# Substitutions in a minibinder against a Cyanovirin-N domain-containing protein

The starting design is a 91-residue minibinder whose strands lie against strands and loops of a Cyanovirin-N domain-containing protein from Purpureocillium. All structures and effects on binding described here come from computational prediction, not from experiment.

Target sequence: MLPVTLTPTAMLGLFAAAAAQLTSQCQFVRFSPGFDPNDPISYTARCARVPGEPAEVCSELRLEHCFTNNDGSLGAAIDDNAERFTSSCPSCNVDSSGTIMFCICERLSKSYVYTSIRLGDFITVHDGLLACTTTVARQISECPVSWIGGPPRRRHFVG

Starting binder: MLEYEVETQKWKNEKGDLLELKSKVKVVGDVILAIEIIFNEKKPSLVRIHLVTKKGLTTKTYKAKNEKEIEELIEKYEKKFEELVKEYKKE

In silico complex, binder last:
């Protein structure tokens, strides 16, 4: 395992913001990057049905209809008719906490940019199910196993 | 500014195989190298490499048999990235 984490370190200190539902109600389980046609780009989390209570739901939110690529900048999709961002953002991953999604996205100029979006600003929780404006996650009965249990593999580079 | 990230995630696919994703990304201006490594049951399986230049994006997928092959691919493309960054900075 390479125990390297990119941490956005410069954001805090301006205001106490209300915690997003995603980060306050959910435990990140996995992100599927869409390598396998049978496992499309998706976000899975275990979320409290009610904030602060122990009952939880595991759900998987398909992301292809949640976001759009606006000239290299990711934003929320307004409806199901929006072009899927995956057609112009061929590589997406999340940080280790499942908070920020980073993608390589095509601009209108046909150049590419490495860009990001804060998932908690757009993913909400409703009775334990993840949702975005266009999509409600499906409940899954057996949460995917998320483990990093073996000895870590190491390398970190900073430019 | 050069930035390098490694992200690690684990999940099970529909067949029940344990998968692990590691990614490495380097960005200098318009030059991007992203390396995505999939392990299946703790063994190397796939390496997907995205390379961005002003000419556009290329994506190549490799089957990797062992960690040595992964390291060779990483070294090859990191060297190529450095050369592309050098050309980028001349412009």
């Amino acid at each position: 395992m390479l125990p390297v984490t990119l941490t956005p370190t410069a954001m805090l200190g301006l205001f106490a913001a209300a915690a997003a539902q995603l980060t306050s109600q959910c435990q990140f389980v996995r992100f599927s990057p869409g390598f396998d046609p049978n496992d499309p780009i998706s976000y899975t989390a275990r979320c409290a049905r009610v904030p602060g209570e122990p009952a939880e739901v595991c759900s998987e939110l398909r992301l292809e209809h949640c976001f759009t690529n606006n000239d290299g900048s990711l934003g929320a999709a307004i409806d199901d008719n929006a072009e899927r961002f995956t057609s112009s953002c061929p590589s997406c991953n999340v940080d280790s906490s499942g908070t920020i999604m980073f993608c390589i996205c095509e601009r209108l100029s046909k150049s590419y940019v490495y860009t990001s979006i804060r998932l908690g600003d757009f993913i909400t929780v409703h009775d334990g199910l993840l949702a975005c404006t266009t999509t409600v996650a499906r409940q899954i009965s057996e949460c995917p196993v998320s483990w990093i249990g073996g000895p870590p593999r190491r390398r970190h580079f900073v430019g | 500014m050069l930035e390098y990230e490694v992200e690690t995630q684990k999940w099970k696919n529909e067949k029940g195989d344990l998968l692990e994703l590691k990614s490495k990304v380097k960005v200098v201006g318009d030059v991007i190298l992203a390396i995505e490594i999939i392990f299946n049951e703790k063994k190397p399986s796939l390496v997907r490499i995205h390379l961005v230049t002003k000419k556009g994006l290329t994506t190549k997928t490799y089957k990797a048999k062992n960690e040595k092959e992964i390291e060779e691919l990483i070294e090859k493309y990191e060297k190529k990235f450095e050369e592309l960054v050098k050309e980028y900075k001349k412009e």

Binder V25, V27, I32, H50, V52 and L57 cover a largely hydrophobic patch around target P90, I104, Y112 and Y114. Binder E36, I38 and R48 gather around target F35, while binder W11 and L21 meet target P33. Binder Y4, K10 and L18 reach the target's C-terminal region.

## Round 1: K to F at position 22, H to W at position 50, L to V at position 57

This variant is far inferior by the score, and the start remains the running best. It cannot be placed reliably on the target. Binder H50 originally rests against target S91 and I104, and binder L57 against target P90 and Y112, while binder K22 has no lasting partner. A bulkier ring beside a shortened side chain may spoil that fit.

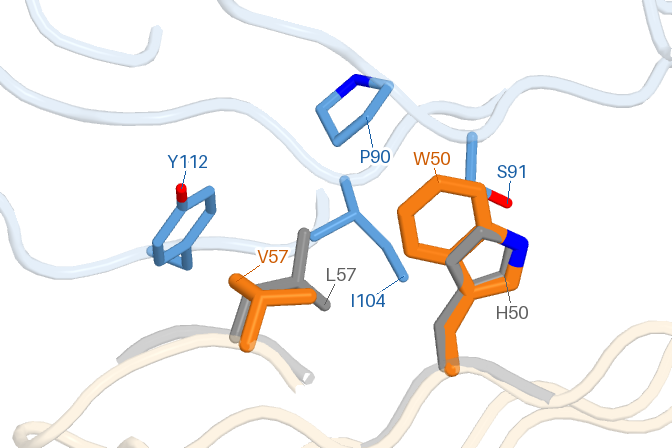
H to W at position 50 and L to V at position 57, with old side chains gray, new ones orange, and target P90, S91, I104 and Y112 blue. In every panel, a dashed line is a polar contact in that particular model; a bond that most other predictions lack is treated as absent in the text.

## Round 2: Y to K at position 4, K to E at position 10, N to T at position 13

The set is predicted to be tolerated, without gain, and is not kept. Binder position 4 trades target F157 for F102 and Y114. Position 10 exchanges packing against target W147 and I148 for a backbone hydrogen bond to W147, and position 13 stays unengaged. These exchanges may roughly cancel.

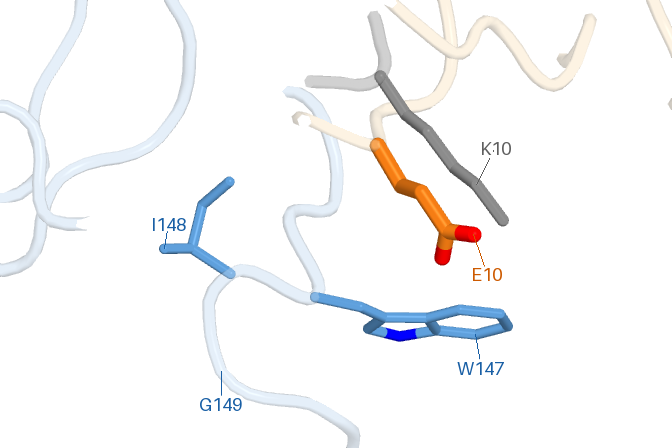
K to E at position 10, beside target W147, I148 and G149.

## Round 3: G to L at position 56, E to Y at position 67

The design is predicted to bind more weakly and is dropped. Binder G56 grazes target Y112, whereas neither new side chain engages the target, although binder K55 gains contact with target S111. The contacts do not clearly explain the decline.

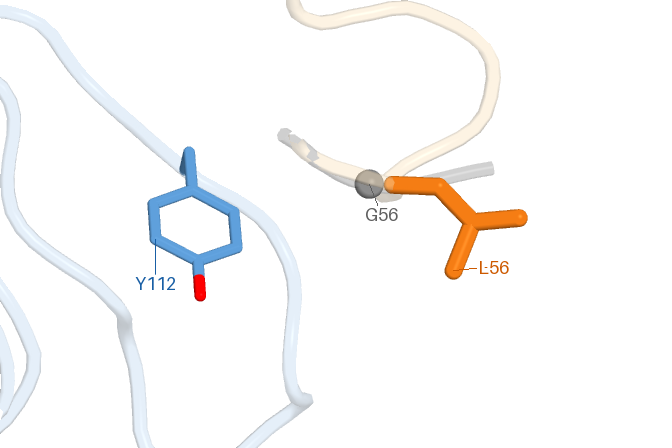
G to L at position 56, near target Y112.

## Round 4: E to L at position 3, L to N at position 21

The modelled interface improves, making this the running best. Binder L3 lies against target F157, where the glutamate had no stable contact. Binder N21 gives up leucine's contact with target P33 and hydrogen bonds to target N93 and the F31 backbone. Binder W11 and S23 also gain contacts. A hydrocarbon suits an aromatic ring and an amide suits polar partners, so either substitution could be responsible.

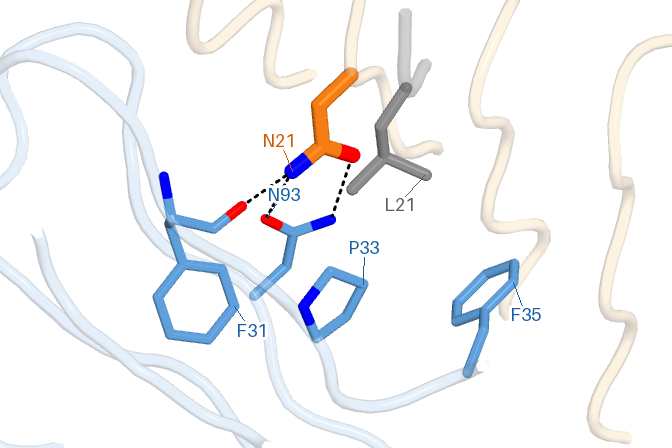
L to N at position 21, among target F31, P33, F35 and N93.

## Round 5: V to I at position 27, L to N at position 57

This pair is predicted to be severely damaging and is discarded. No dependable binding arrangement emerges. In the running best, binder V27 meets target Y114 and binder L57 covers target P90 and Y112. Polar asparagine probably suits those rings poorly, though the larger isoleucine may also interfere.

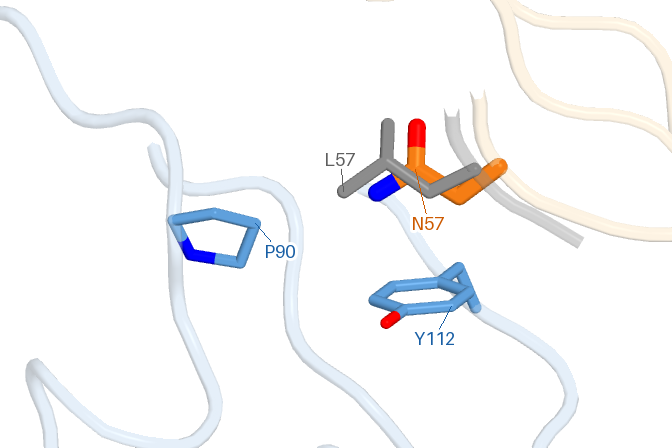
L to N at position 57, beside target P90 and Y112.

## Round 6: E to F at position 7, K to E at position 10

The variant is predicted to bind more tightly and becomes the running best. Binder E7 only brushes target S96 and P152, but F7 spreads across target N93, V94, D95 and F102, plausibly burying more surface. Binder E10 replaces packing against target W147 with a backbone hydrogen bond to it, and forms a salt bridge with target R155.

The binder repositions: its E5 bonds to target Y114, its K22 reaches target F157 as its L3 leaves, and its N21 loses the bond to target F31. Since E10 brings no net gain in round 2, F7 is the likelier contributor, but neither is tested alone.

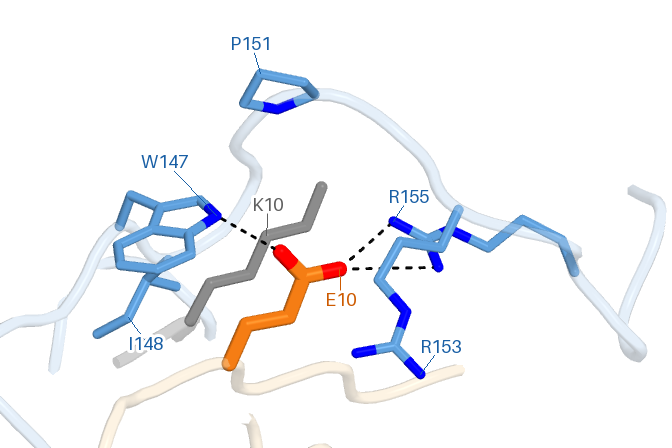
K to E at position 10, with target W147, I148, P151, R153 and R155.

## Round 7: K to A at position 22, V to R at position 25

The modelled interface deteriorates sharply, so neither substitution is kept. Binder A22 retains target F157 but loses lysine's packing with target R155 and its bond to the R154 backbone. Binder R25 still meets target Y114, but brings a long, charged side chain to a site that valine fills compactly. Either cost may outweigh removing the like-charge pairing of binder K22 and target R155.

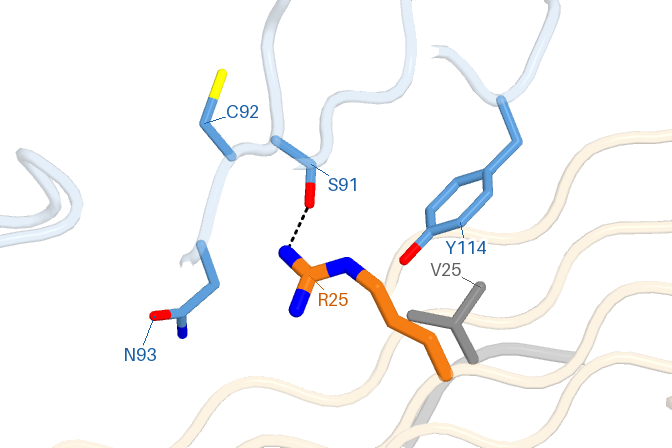
V to R at position 25, near target S91, C92, N93 and Y114.

## Round 8: S to A at position 23, I to V at position 32, I to T at position 38

Predicted binding is essentially unchanged, and the running best stands. Binder A23 loses serine's hydrogen bond to target N93, binder V32 keeps target I104 but not V113, and binder T38 still touches target F35. The binder shifts, shedding contacts with target F157 while its V52 gains target I104. These positions appear to accept smaller residues.

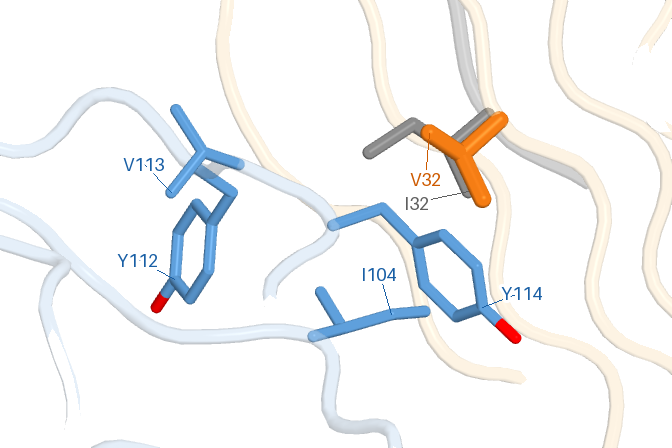
I to V at position 32, with target I104, Y112, V113 and Y114.

## Round 9: W to Y at position 11, H to Q at position 50

The result is inferior by the score and is set aside. Binder Y11 keeps target R30 but loses S146. Binder Q50 hydrogen bonds to target S91, whereas histidine lies against both P90 and S91. The binder also moves, losing contacts with target F157. Reduced ring surface at either position could explain the decline.

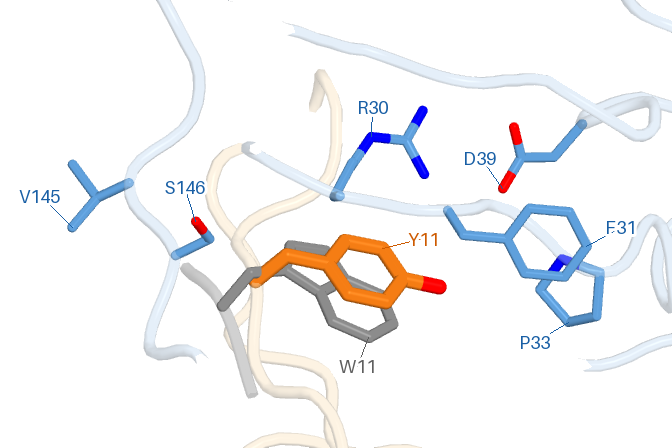
W to Y at position 11, with target R30, P33, D39 and S146.

## Round 10: E to W at position 10, I to H at position 70

Weaker binding is predicted, and the pair is dropped. Binder W10 keeps the backbone bond to target W147 and rests against target W147, P151, P152 and F157, but forfeits the salt bridge. As the binder shifts, its F7 loses target N93 and F102 and its E5 loses the bond to target Y114. New backbone bonds nearby apparently fail to compensate. Binder position 70, in a helix, engages the target in neither design, though histidine might disturb the fold.

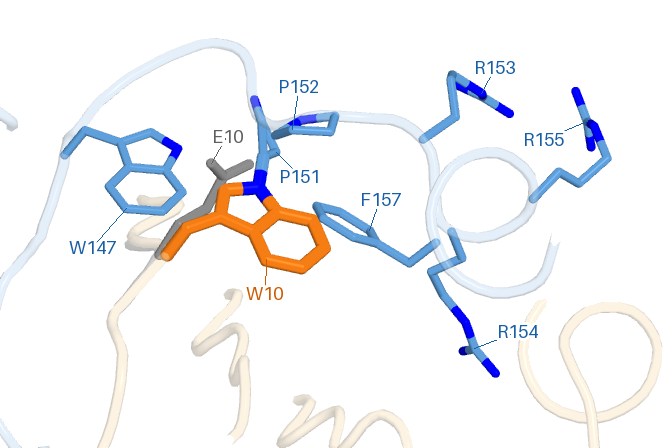
E to W at position 10, with target W147, P151, P152, R155 and F157.

## Round 11: L to I at position 3, F to S at position 7

These substitutions are predicted to be highly damaging and are not retained. Binder I3 loses leucine's contact with target Y114. Binder S7 offers a hydrogen bond to the target V94 backbone in place of phenylalanine's broad packing, and the shifted binder loses contacts with target S146 and F157. This fits an important role for F7, without isolating it.

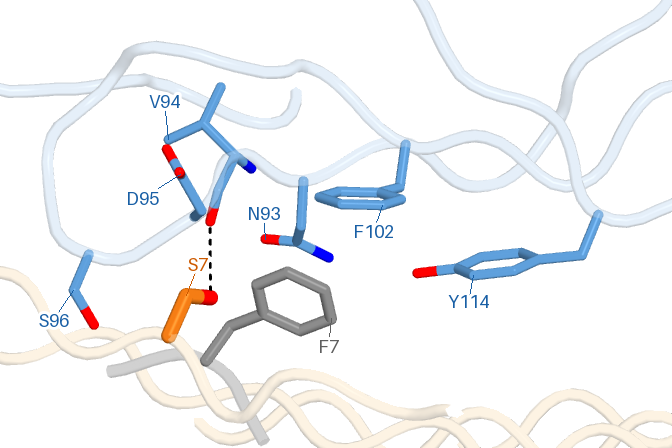
F to S at position 7, with target N93, V94, D95 and F102.

## Round 12: E to Q at position 5, S to A at position 23, F to Y at position 39

This combination is superior by the score and becomes the running best. Binder Q5 preserves glutamate's packing with target F102 and hydrogen bond to Y114, without the charge. Binder A23 gives up the bond to target N93, and binder position 39 remains out of contact.

Elsewhere, binder Q9 moves its hydrogen bond from the backbone of target F31 to that of V94, binder W11 trades target R30 for S32, and binder E10 loses its bond to target W147. A neutral amide may sit more comfortably by the aromatic rings, but the credit cannot be divided.

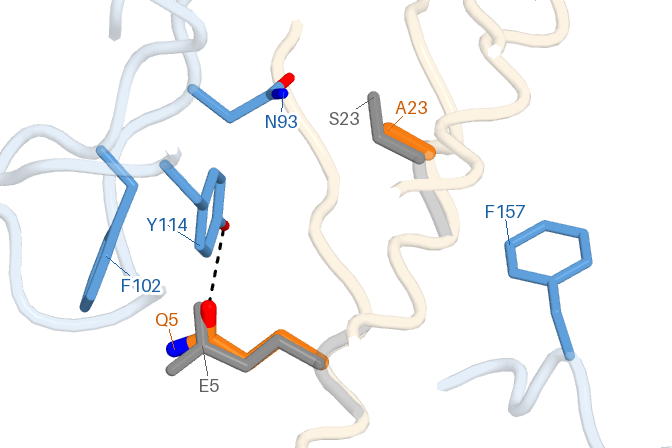
E to Q at position 5 and S to A at position 23, with target N93, F102, Y114 and F157.

## Round 13: K to F at position 24, I to L at position 37

The modelled interface is about as good as before, and the running best stays. Binder K24 leans on target F157 and binder I37 skims it, but neither replacement holds that contact. Binder Q9 and W11 return to their earlier partners as the binder shifts. These particular contacts with target F157 seem dispensable.

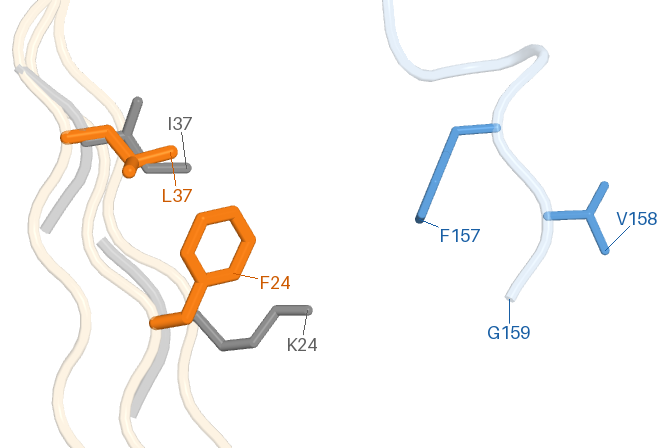
K to F at position 24 and I to L at position 37, near target F157, V158 and G159.

## Round 14: L to F at position 18, A to P at position 23

The variant is predicted to bind much more weakly and is discarded. Binder position 18 has no lasting contact either way. Binder P23 meets target N93 more fully than alanine does, but the binder shifts, and its Q9 and N21 lose hydrogen bonds to target V94 and N93, respectively. Proline lacks a backbone NH and may distort the strand.

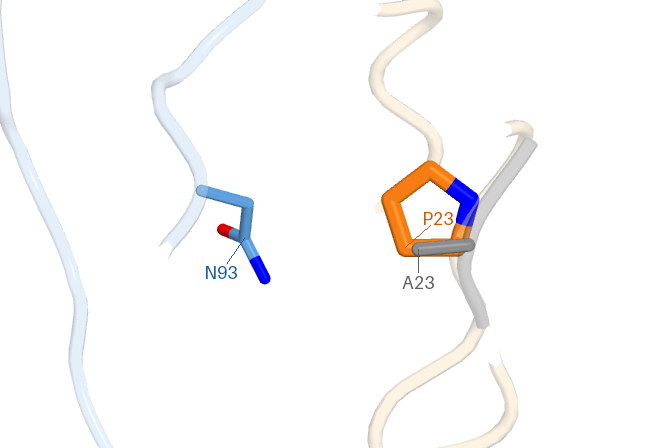
A to P at position 23, beside target N93.

## Round 15: E to V at position 10, W to S at position 11, L to W at position 57

By the score this design is far inferior, and it is not kept. Its placement on the target is uncertain. In the running best, binder E10 makes only glancing contacts, while binder W11 bonds to target S32 and D39 and lies against S32, P33 and F35. Serine probably cannot span that site, and tryptophan replacing binder L57 may crowd target P90 and Y112.

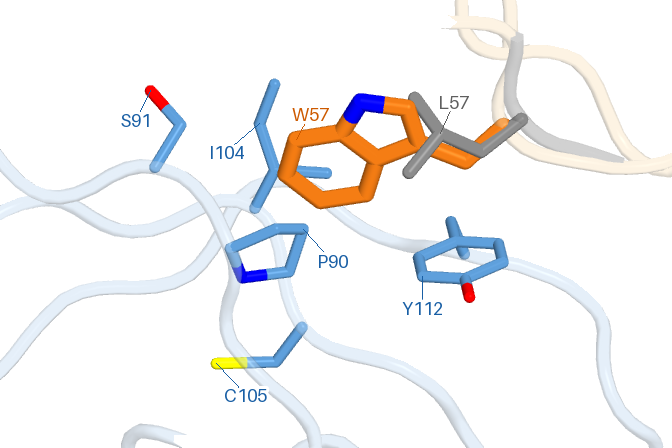
L to W at position 57, overlaid on the earlier design's pose, with target P90, S91, I104 and Y112.

## The final design

The overall best comes from round 12 and is predicted to bind far more tightly than the start. It carries binder L3 and N21 from round 4, F7 and E10 from round 6, and Q5, A23 and Y39 from round 12.

Final binder: MLLYQVFTQEWKNEKGDLLENKAKVKVVGDVILAIEIIYNEKKPSLVRIHLVTKKGLTTKTYKAKNEKEIEELIEKYEKKFEELVKEYKKE

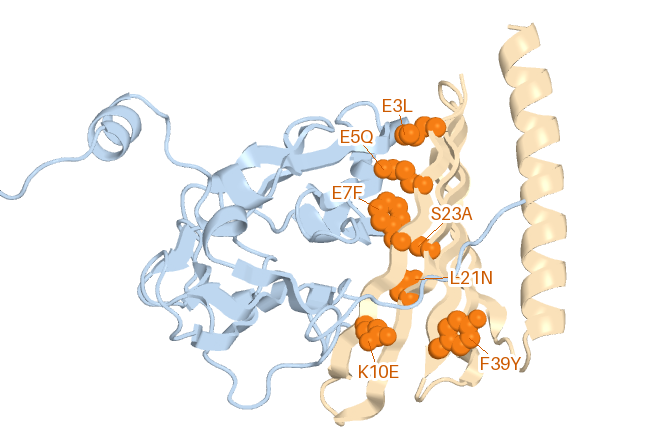
The final complex, with the target pale blue, the binder pale orange, and side chains that differ from the start as orange spheres.

## What the target wants from a binder

The predictions favor an aromatic ring at binder position 7, against target N93 to D95 and F102, and tryptophan at position 11, by target S32, P33 and F35. They favor aliphatic residues at binder positions 3, 25, 27, 32, 52 and 57, over the patch around target Y112 and Y114, with histidine at position 50. Neutral amides at binder positions 5, 9 and 21 supply hydrogen bonds to target Y114, V94 and N93, respectively.

Because substitutions come in groups, each preference is an inference. Every variant replacing binder L57 loses a reliable placement. The predictions also disfavor designs with serine at binder position 7 or 11, arginine at 25, or proline at 23, and those that gain C-terminal target contacts while loosening the hold on target F102 and Y114.